Replacements in a nanobody directed at a four helix bundle protein

The nanobody covers a helical surface of its target, a four helix bundle protein. One stretch of this surface is rich in acidic side chains, with a tyrosine and a methionine among them, and another mixes polar, basic and aliphatic residues. The structures and binding effects described here, however plausible, are computed predictions and have not been measured.

Target sequence: MKEIIKNRTKKFASDCWKLCSKFPISREYNAYCNQLIRCSSSVGANYRAACRAKSTADFINKLKIVEEEADESMYFLELFSEITDKEKIEINRLHKEVNEILSIIVSSIKTIRSRTQKS

Starting nanobody sequence: QLQLVETGGGLVKPGGSLRLSCVVSGFPVSYLKMAWVRQAPGKELEWVSSIRPSGDTIYYEDSVKGRFTISTDNAKNTLYLQMSSLKPEDTAVYYCARVLVKGNKYVYWGQGTQVTVSS

Computed backbone of the complex, before any changes:
Amino acid sequence: MKEIIKNRTKKFASDCWKLCSKFPISREYNAYCNQLIRCSSSVGANYRAACRAKSTADFINKLKIVEEEADESMYFLELFSEITDKEKIEINRLHKEVNEILSIIVSSIKTIRSRTQKS
Amino acid sequence: QLQLVETGGGLVKPGGSLRLSCVVSGFPVSYLKMAWVRQAPGKELEWVSSIRPSGDTIYYEDSVKGRFTISTDNAKNTLYLQMSSLKPEDTAVYYCARVLVKGNKYVYWGQGTQVTVSS
């Protein structure tokens, strides 16, 4: 499971970078592309840091960072859907992919909390 | 593109019930942080309830706890607010919104649906 998510998040970041390379060079596109590249890369980087966590609490805290960056990546992909007619299929595919990653992260947090919060 | 359409508002007597619906187009609702927000006449916007992705974390404003229930139907891509024990103070325009997890920012809004609680 962890290795699968490491690879998916790495590929997501690479694919977001490739998507951005297809857009026009302009102030408007560059600003959103820079943000998407930043947060999409942070998803995988923070997931790998979570996999090296020293405690359950540390693991959960790092997964919360992954959640934040994945959600923000979805937002910038939504913005691209609104501002351009270009690359719509790829934008929608990447949005779906990061949605699935986010669902996995949220489910992981829920499962770990239910195991550690027994009364 | 992401679109949010609220329905189900209307006139109801105190103590009555209503179910608000928010049909989400463009993206799966199950992976989005969503909220219900309301605005009473002459008042500021007030957060009512939020639901995080996968429906596993639900928050309510204190005055609606026990009376309102937020939920999603993934098959219909719809967010719901089940309201019961309605009070005149619940009279407002109700909006559904997509919320960024980071910073809890409302980034997409519906047009709203009117709820009126009156004798």

Numbering runs sequentially along each chain and follows no antibody scheme. Residues belong to the nanobody unless assigned to the target. Each candidate is made from, and compared with, the best design so far, called the baseline.

The predicted interface for R52S, in CDR2, is likely worse than that of the baseline. Arg52 forms a salt bridge with target Glu67, whereas the serine candidate cannot be placed reliably on the target. A short, neutral side chain presumably lacks both the reach and the charge for this pairing.

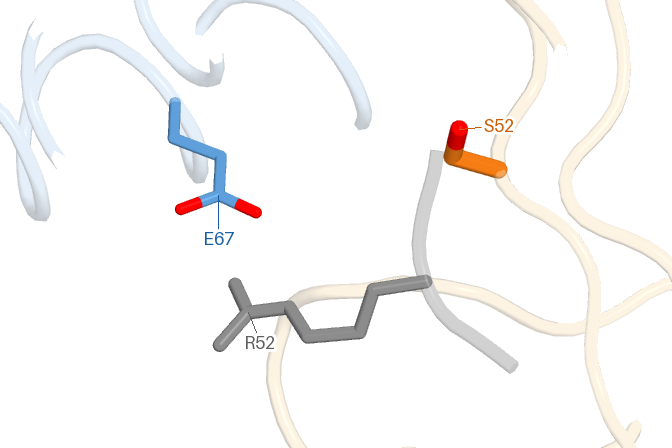
R52S beside target Glu67, with the old side chain in gray, the new one in orange and the target residue in blue. Throughout, dashed lines are the polar contacts of just the one model drawn; some don't hold up in repeat predictions, and the text doesn't count them.

For predicted binding, T57L in CDR2 is highly beneficial. Neither side chain makes a consistent target contact, but elsewhere the Gln1 backbone gains a hydrogen bond to target Ser81, and Phe27 gains packing against target Ser81 and Ile91. The benefit may therefore be indirect, through a change in how the nanobody sits. T57L enters the baseline.

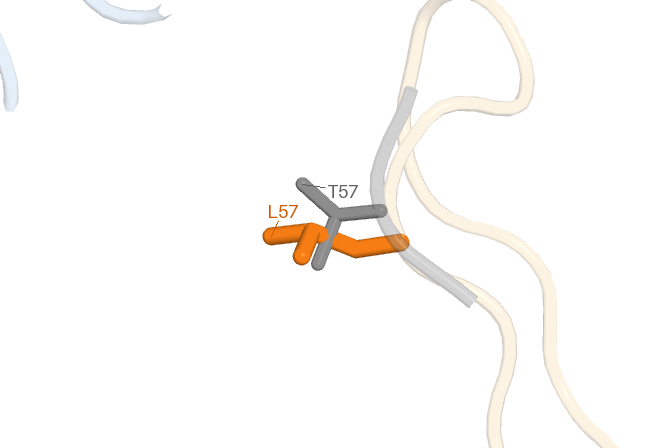
T57L, with no target residue near enough to be drawn.

Modelled binding by the L100N candidate, altered in CDR3, falls far behind that of the baseline. Leu100 rests against target Tyr75, and with asparagine no dependable binding arrangement emerges. A polar amide is probably a poor substitute for a hydrophobic side chain against this aromatic ring.

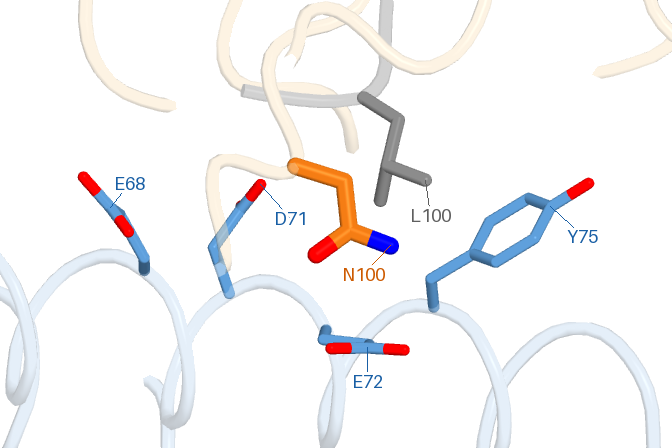
L100N with target Glu68, Asp71, Glu72 and Tyr75.

With Y108V in CDR3, the computed interface is likely much worse than the baseline's. Tyr108 lies against target Tyr75 and Glu78 and hydrogen bonds to the backbone of target Leu79. The candidate's position on the target is uncertain, plausibly because valine supplies neither the broad ring nor the hydroxyl group.

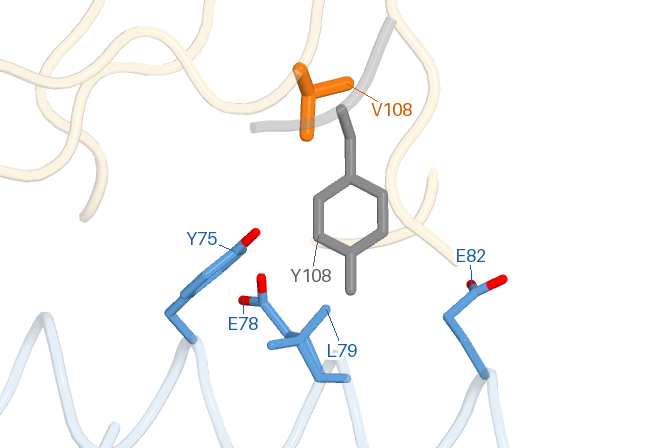
Y108V with target Tyr75, Glu78, Leu79 and Glu82.

The CDR3 replacement R98G is predicted to be very harmful to binding. Arg98 forms salt bridges with target Asp71 and Glu78, and the glycine candidate yields no trustworthy complex. Glycine removes a positive charge suited to this acidic stretch and may also loosen the base of the loop.

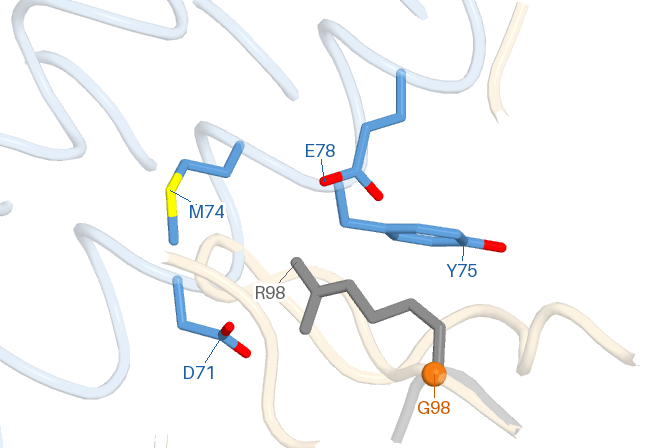
R98G, laid onto the earlier design's pose, with target Asp71, Met74, Tyr75 and Glu78.

Expected binding by the F27S candidate, altered in CDR1, trails that of the baseline. Phe27 sits among target Glu78, Ser81, Ile91, Asn92 and His95, while serine only grazes target Glu78, His95 and Asn99. Gln1, Ser30 and Leu32 also lose contacts. New packing by Lys102 and Tyr108 apparently cannot make up for the missing ring.

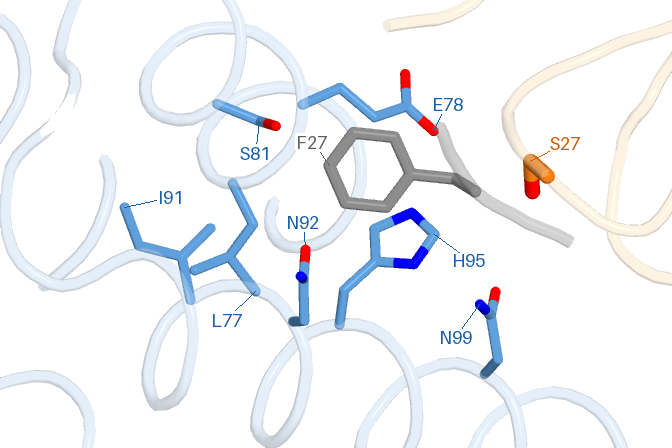
F27S with target Leu77, Glu78, Ser81, Ile91, Asn92, His95 and Asn99.

The modelled interface for S30Y, in CDR1, is likely poorer than that of the baseline. The Ser30 backbone hydrogen bonds to target Asn99, but tyrosine finds no lasting partner. Phe27 and Tyr31 lose some packing while Val101 and Lys102 gain some, which suggests that the bulky ring shifts the fit at the expense of CDR1.

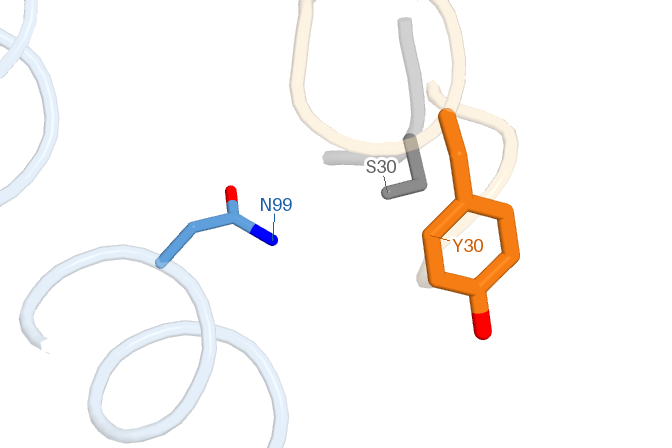
S30Y with target Asn99.

For computed binding, Y31K in CDR1 is severely detrimental. Tyr31 covers target Asn99, Leu102 and Ser103, and the lysine candidate has no well-defined placement. A flexible, charged chain probably cannot reproduce the flat packing surface of the ring.

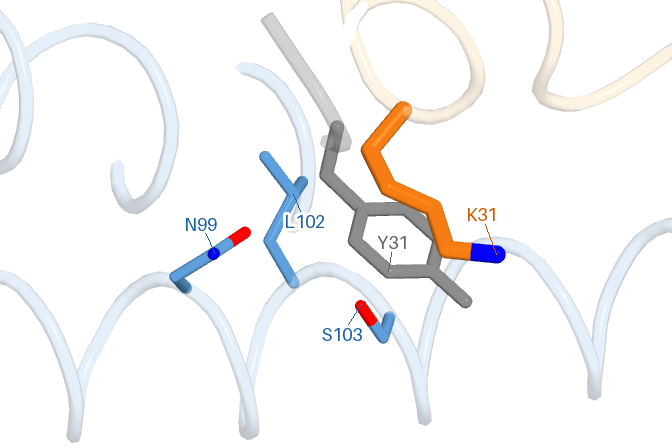
Y31K with target Asn99, Leu102 and Ser103.

Predicted binding by the L32S candidate, also altered in CDR1, lags far behind the baseline. Leu32 touches target Met74, a hydrophobic pairing that serine does not maintain. Other contacts rearrange, with gains for Pro28, Val101 and Tyr108 and losses for Gln1 and Phe27. Leucine may thus both cover the methionine and help position its own loop.

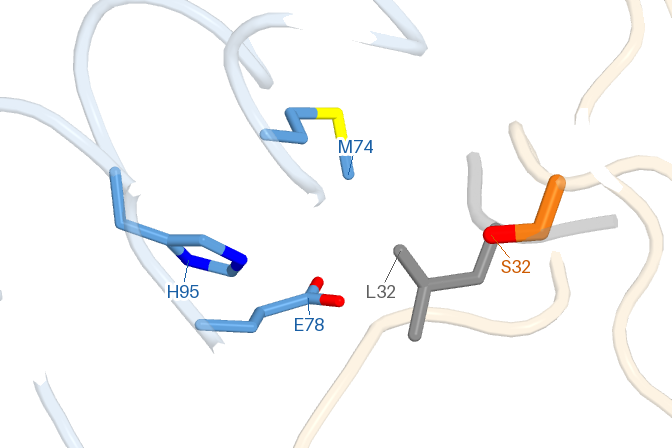
L32S with target Met74, Glu78 and His95.

The computed interface for G55V, in CDR2, is likely far better than that of the baseline. Gly55 has no persistent target contact, whereas valine packs against target Ser103 and Val106 and its backbone hydrogen bonds to target Lys110. Tyr31 exchanges target Leu102 for target His95 and Lys96, and Arg52 gains a salt bridge with target Asp71. The added nonpolar surface and new pairings appear to outweigh the losses, which include the Ser30 bond to target Asn99. G55V joins T57L in the baseline.

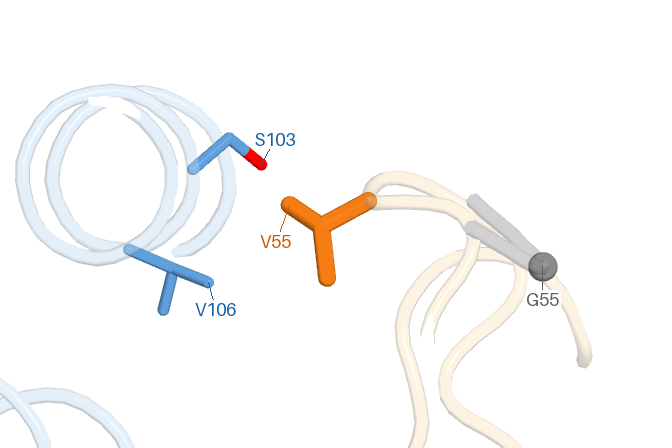
G55V, with the old binder laid onto the new pose, beside target Ser103 and Val106.

The CDR2 replacement S54L is expected to harm binding greatly. Ser54 hydrogen bonds to target Asn99, while leucine merely brushes target Asn99 and Ser103. Packing is also lost between Leu57 and target Val106, and between Tyr108 and target Glu82. A larger, nonpolar side chain seems to fit this polar spot poorly.

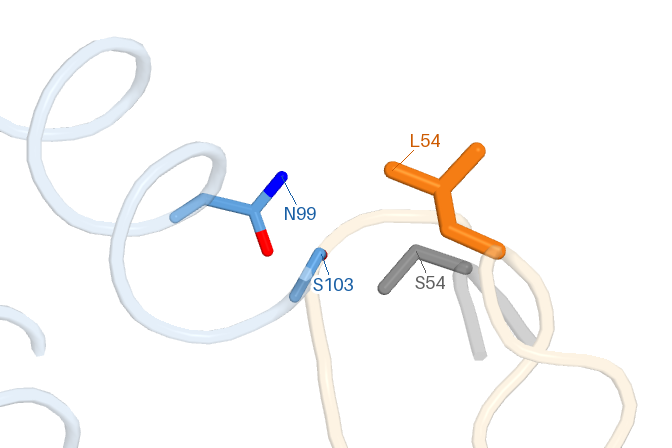
S54L with target Asn99 and Ser103.

Modelled binding by the V107E candidate, altered in CDR3, trails the baseline by a wide margin. Val107 leans on target Tyr75, which glutamate scarcely contacts, and Ser54, Val55 and Leu57 lose contacts too, although Arg52 gains packing on target Val106. The likely cost is the exchange of hydrophobic contact for a negative charge near an already acidic surface.

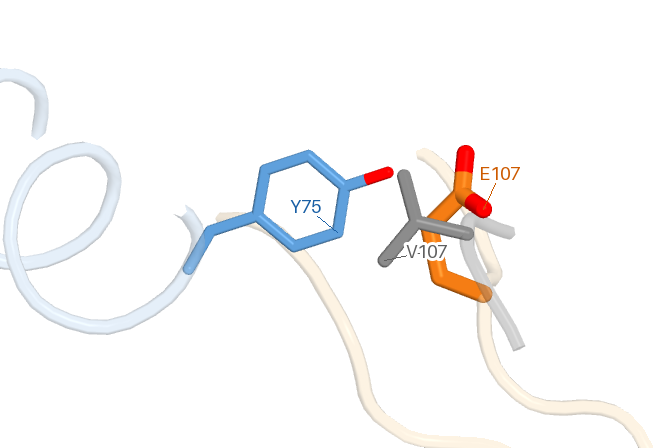
V107E with target Tyr75.

With S54H in CDR2, the predicted interface is likely much worse than the baseline's. Histidine keeps the hydrogen bond to target Asn99, so the contacts do not explain the result. Taken with S54L, it suggests that small size matters at this position.

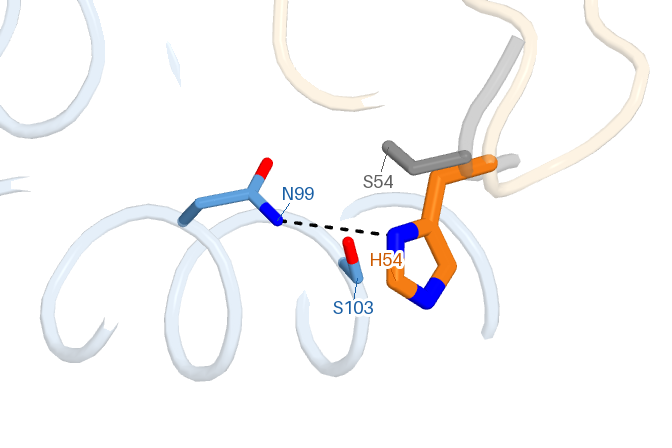
S54H with target Asn99 and Ser103.

For modelled binding, Y31W in CDR1 is very harmful. Tryptophan meets target His95, Lys96 and Asn99, just as tyrosine does, but Ser54 loses its hydrogen bond to target Asn99. The larger ring may disturb the fit where CDR1 and CDR2 share this partner.

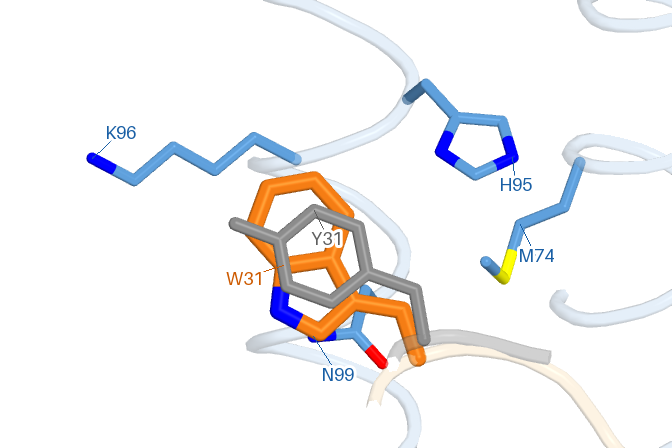
Y31W with target Met74, His95, Lys96 and Asn99.

Computed binding by the P53A candidate, altered in CDR2, surpasses that of the baseline. Neither proline nor alanine engages the target steadily, and the only contact change is a loss of packing between Val101 and target Glu67. This leaves the gain unexplained, although removing proline's backbone constraint may let the loop settle more favorably. P53A is carried forward with T57L and G55V.

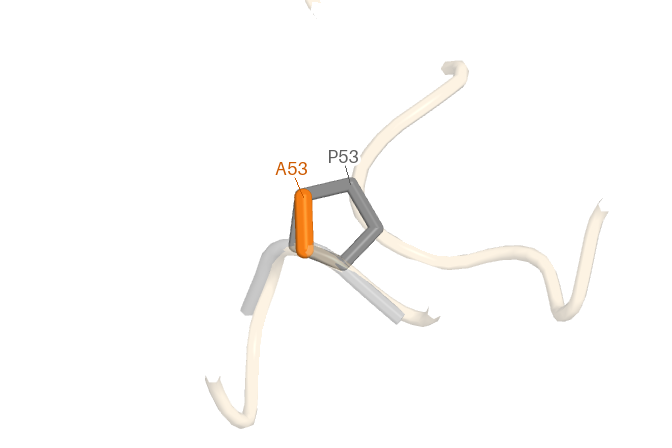
P53A, with no target residue near enough to be drawn.

The modelled interface for R52F, in CDR2, is likely worse than that of the baseline. Phenylalanine preserves the packing against target Leu102 but gives up the salt bridge with target Asp71. Tyr31 and Val101 gain contacts, while Lys102 loses its salt bridge with target Glu72 and Tyr108 its packing on target Glu78. As with R52S, the result points to a role for positive charge here.

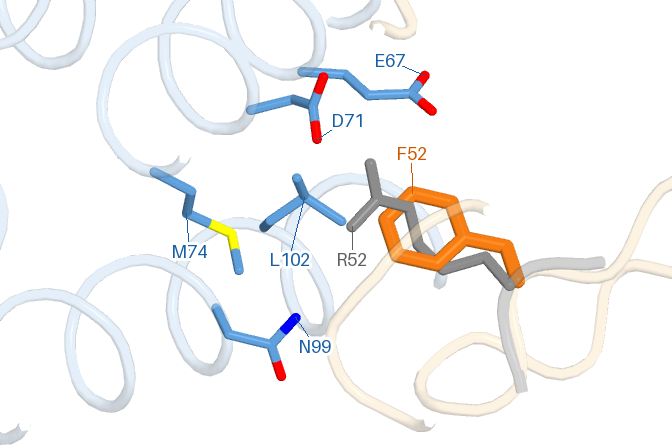
R52F with target Glu67, Asp71, Met74, Asn99 and Leu102.

For predicted binding, D56Q in CDR2 is essentially inconsequential. Aspartate and glutamine both make only glancing contact with target Lys110, so the negative charge probably contributes little. The baseline keeps Asp56.

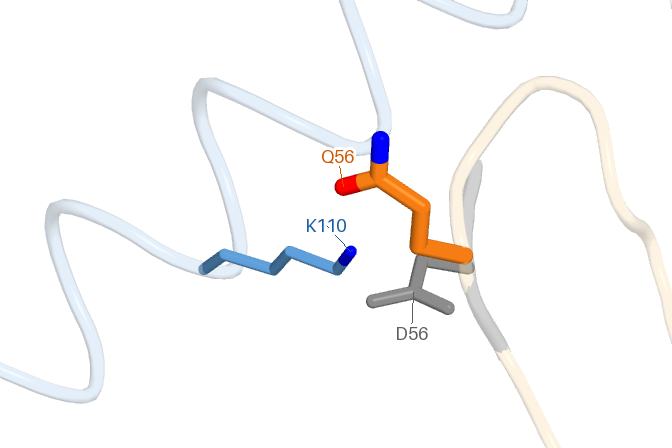
D56Q with target Lys110.

Expected binding by the Y31D candidate, altered in CDR1, falls short of the baseline. Aspartate touches and hydrogen bonds to target Asn99 but lacks tyrosine's packing against target His95 and Lys96. Ser54 loses its own bond to target Asn99, and Phe27 parts from target Ile91. With lysine and tryptophan also unfavorable, the position seems to suit the particular size and shape of tyrosine.

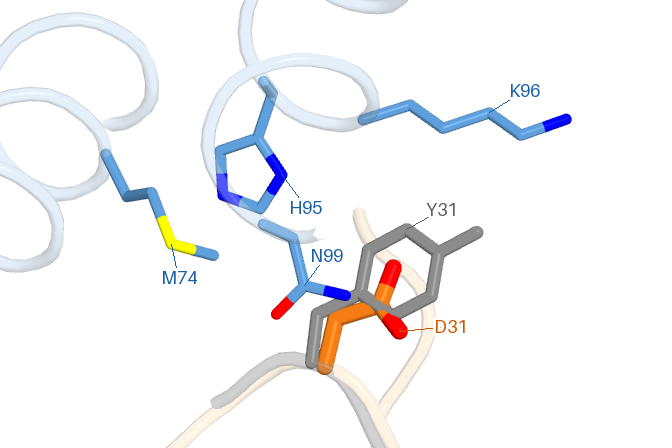
Y31D with target Met74, His95, Lys96 and Asn99.

The best design overall carries P53A, G55V and T57L. Its interface is modelled with confidence, and its predicted binding is far better than that of the starting nanobody.

Final nanobody sequence: QLQLVETGGGLVKPGGSLRLSCVVSGFPVSYLKMAWVRQAPGKELEWVSSIRASVDLIYYEDSVKGRFTISTDNAKNTLYLQMSSLKPEDTAVYYCARVLVKGNKYVYWGQGTQVTVSS

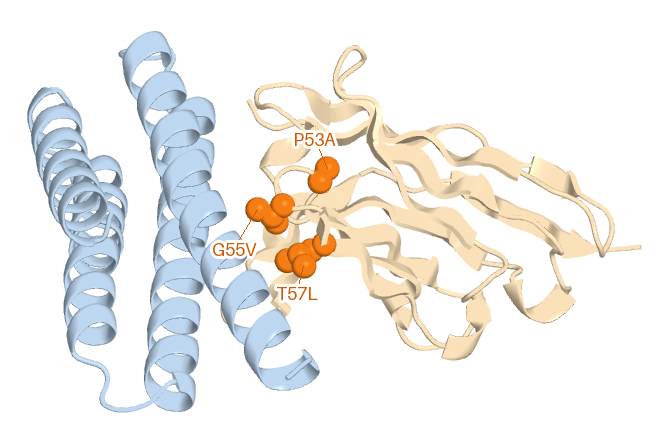
The whole final complex, with the target in pale blue, the nanobody in pale orange and the side chains that differ from the start as orange spheres.

On the acidic stretch of the target, the predictions favor positive charge combined with hydrophobic cover. Arg98 pairs with target Asp71 and Glu78, and Arg52 with target Asp71. Lys102 pairs with target Glu69 and Glu72, although it lies near the like charge of target Arg38 and no candidate tests it. Aliphatic Leu100 and Val107 and aromatic Tyr108 gather around target Tyr75.

In CDR1, the predictions favor phenylalanine at position 27, against target Ile91 and His95, along with tyrosine at 31 and leucine at 32. In CDR2, they favor a small hydrogen-bonding serine at 54 facing target Asn99, alanine over proline at 53, and nonpolar side chains at 55 and 57. In the final model, Val55 meets target Ser103 and Val106, and Leu57 rests against target Lys110. Position 56 accepts either aspartate or glutamine.

The predictions disfavor removing either interface arginine, placing polar or acidic residues against target Tyr75, and shrinking the side chains at positions 27, 32 and 108. They also disfavor added bulk at positions 30, 31 and 54, where even a replacement that keeps the original residue's contacts can fare much worse.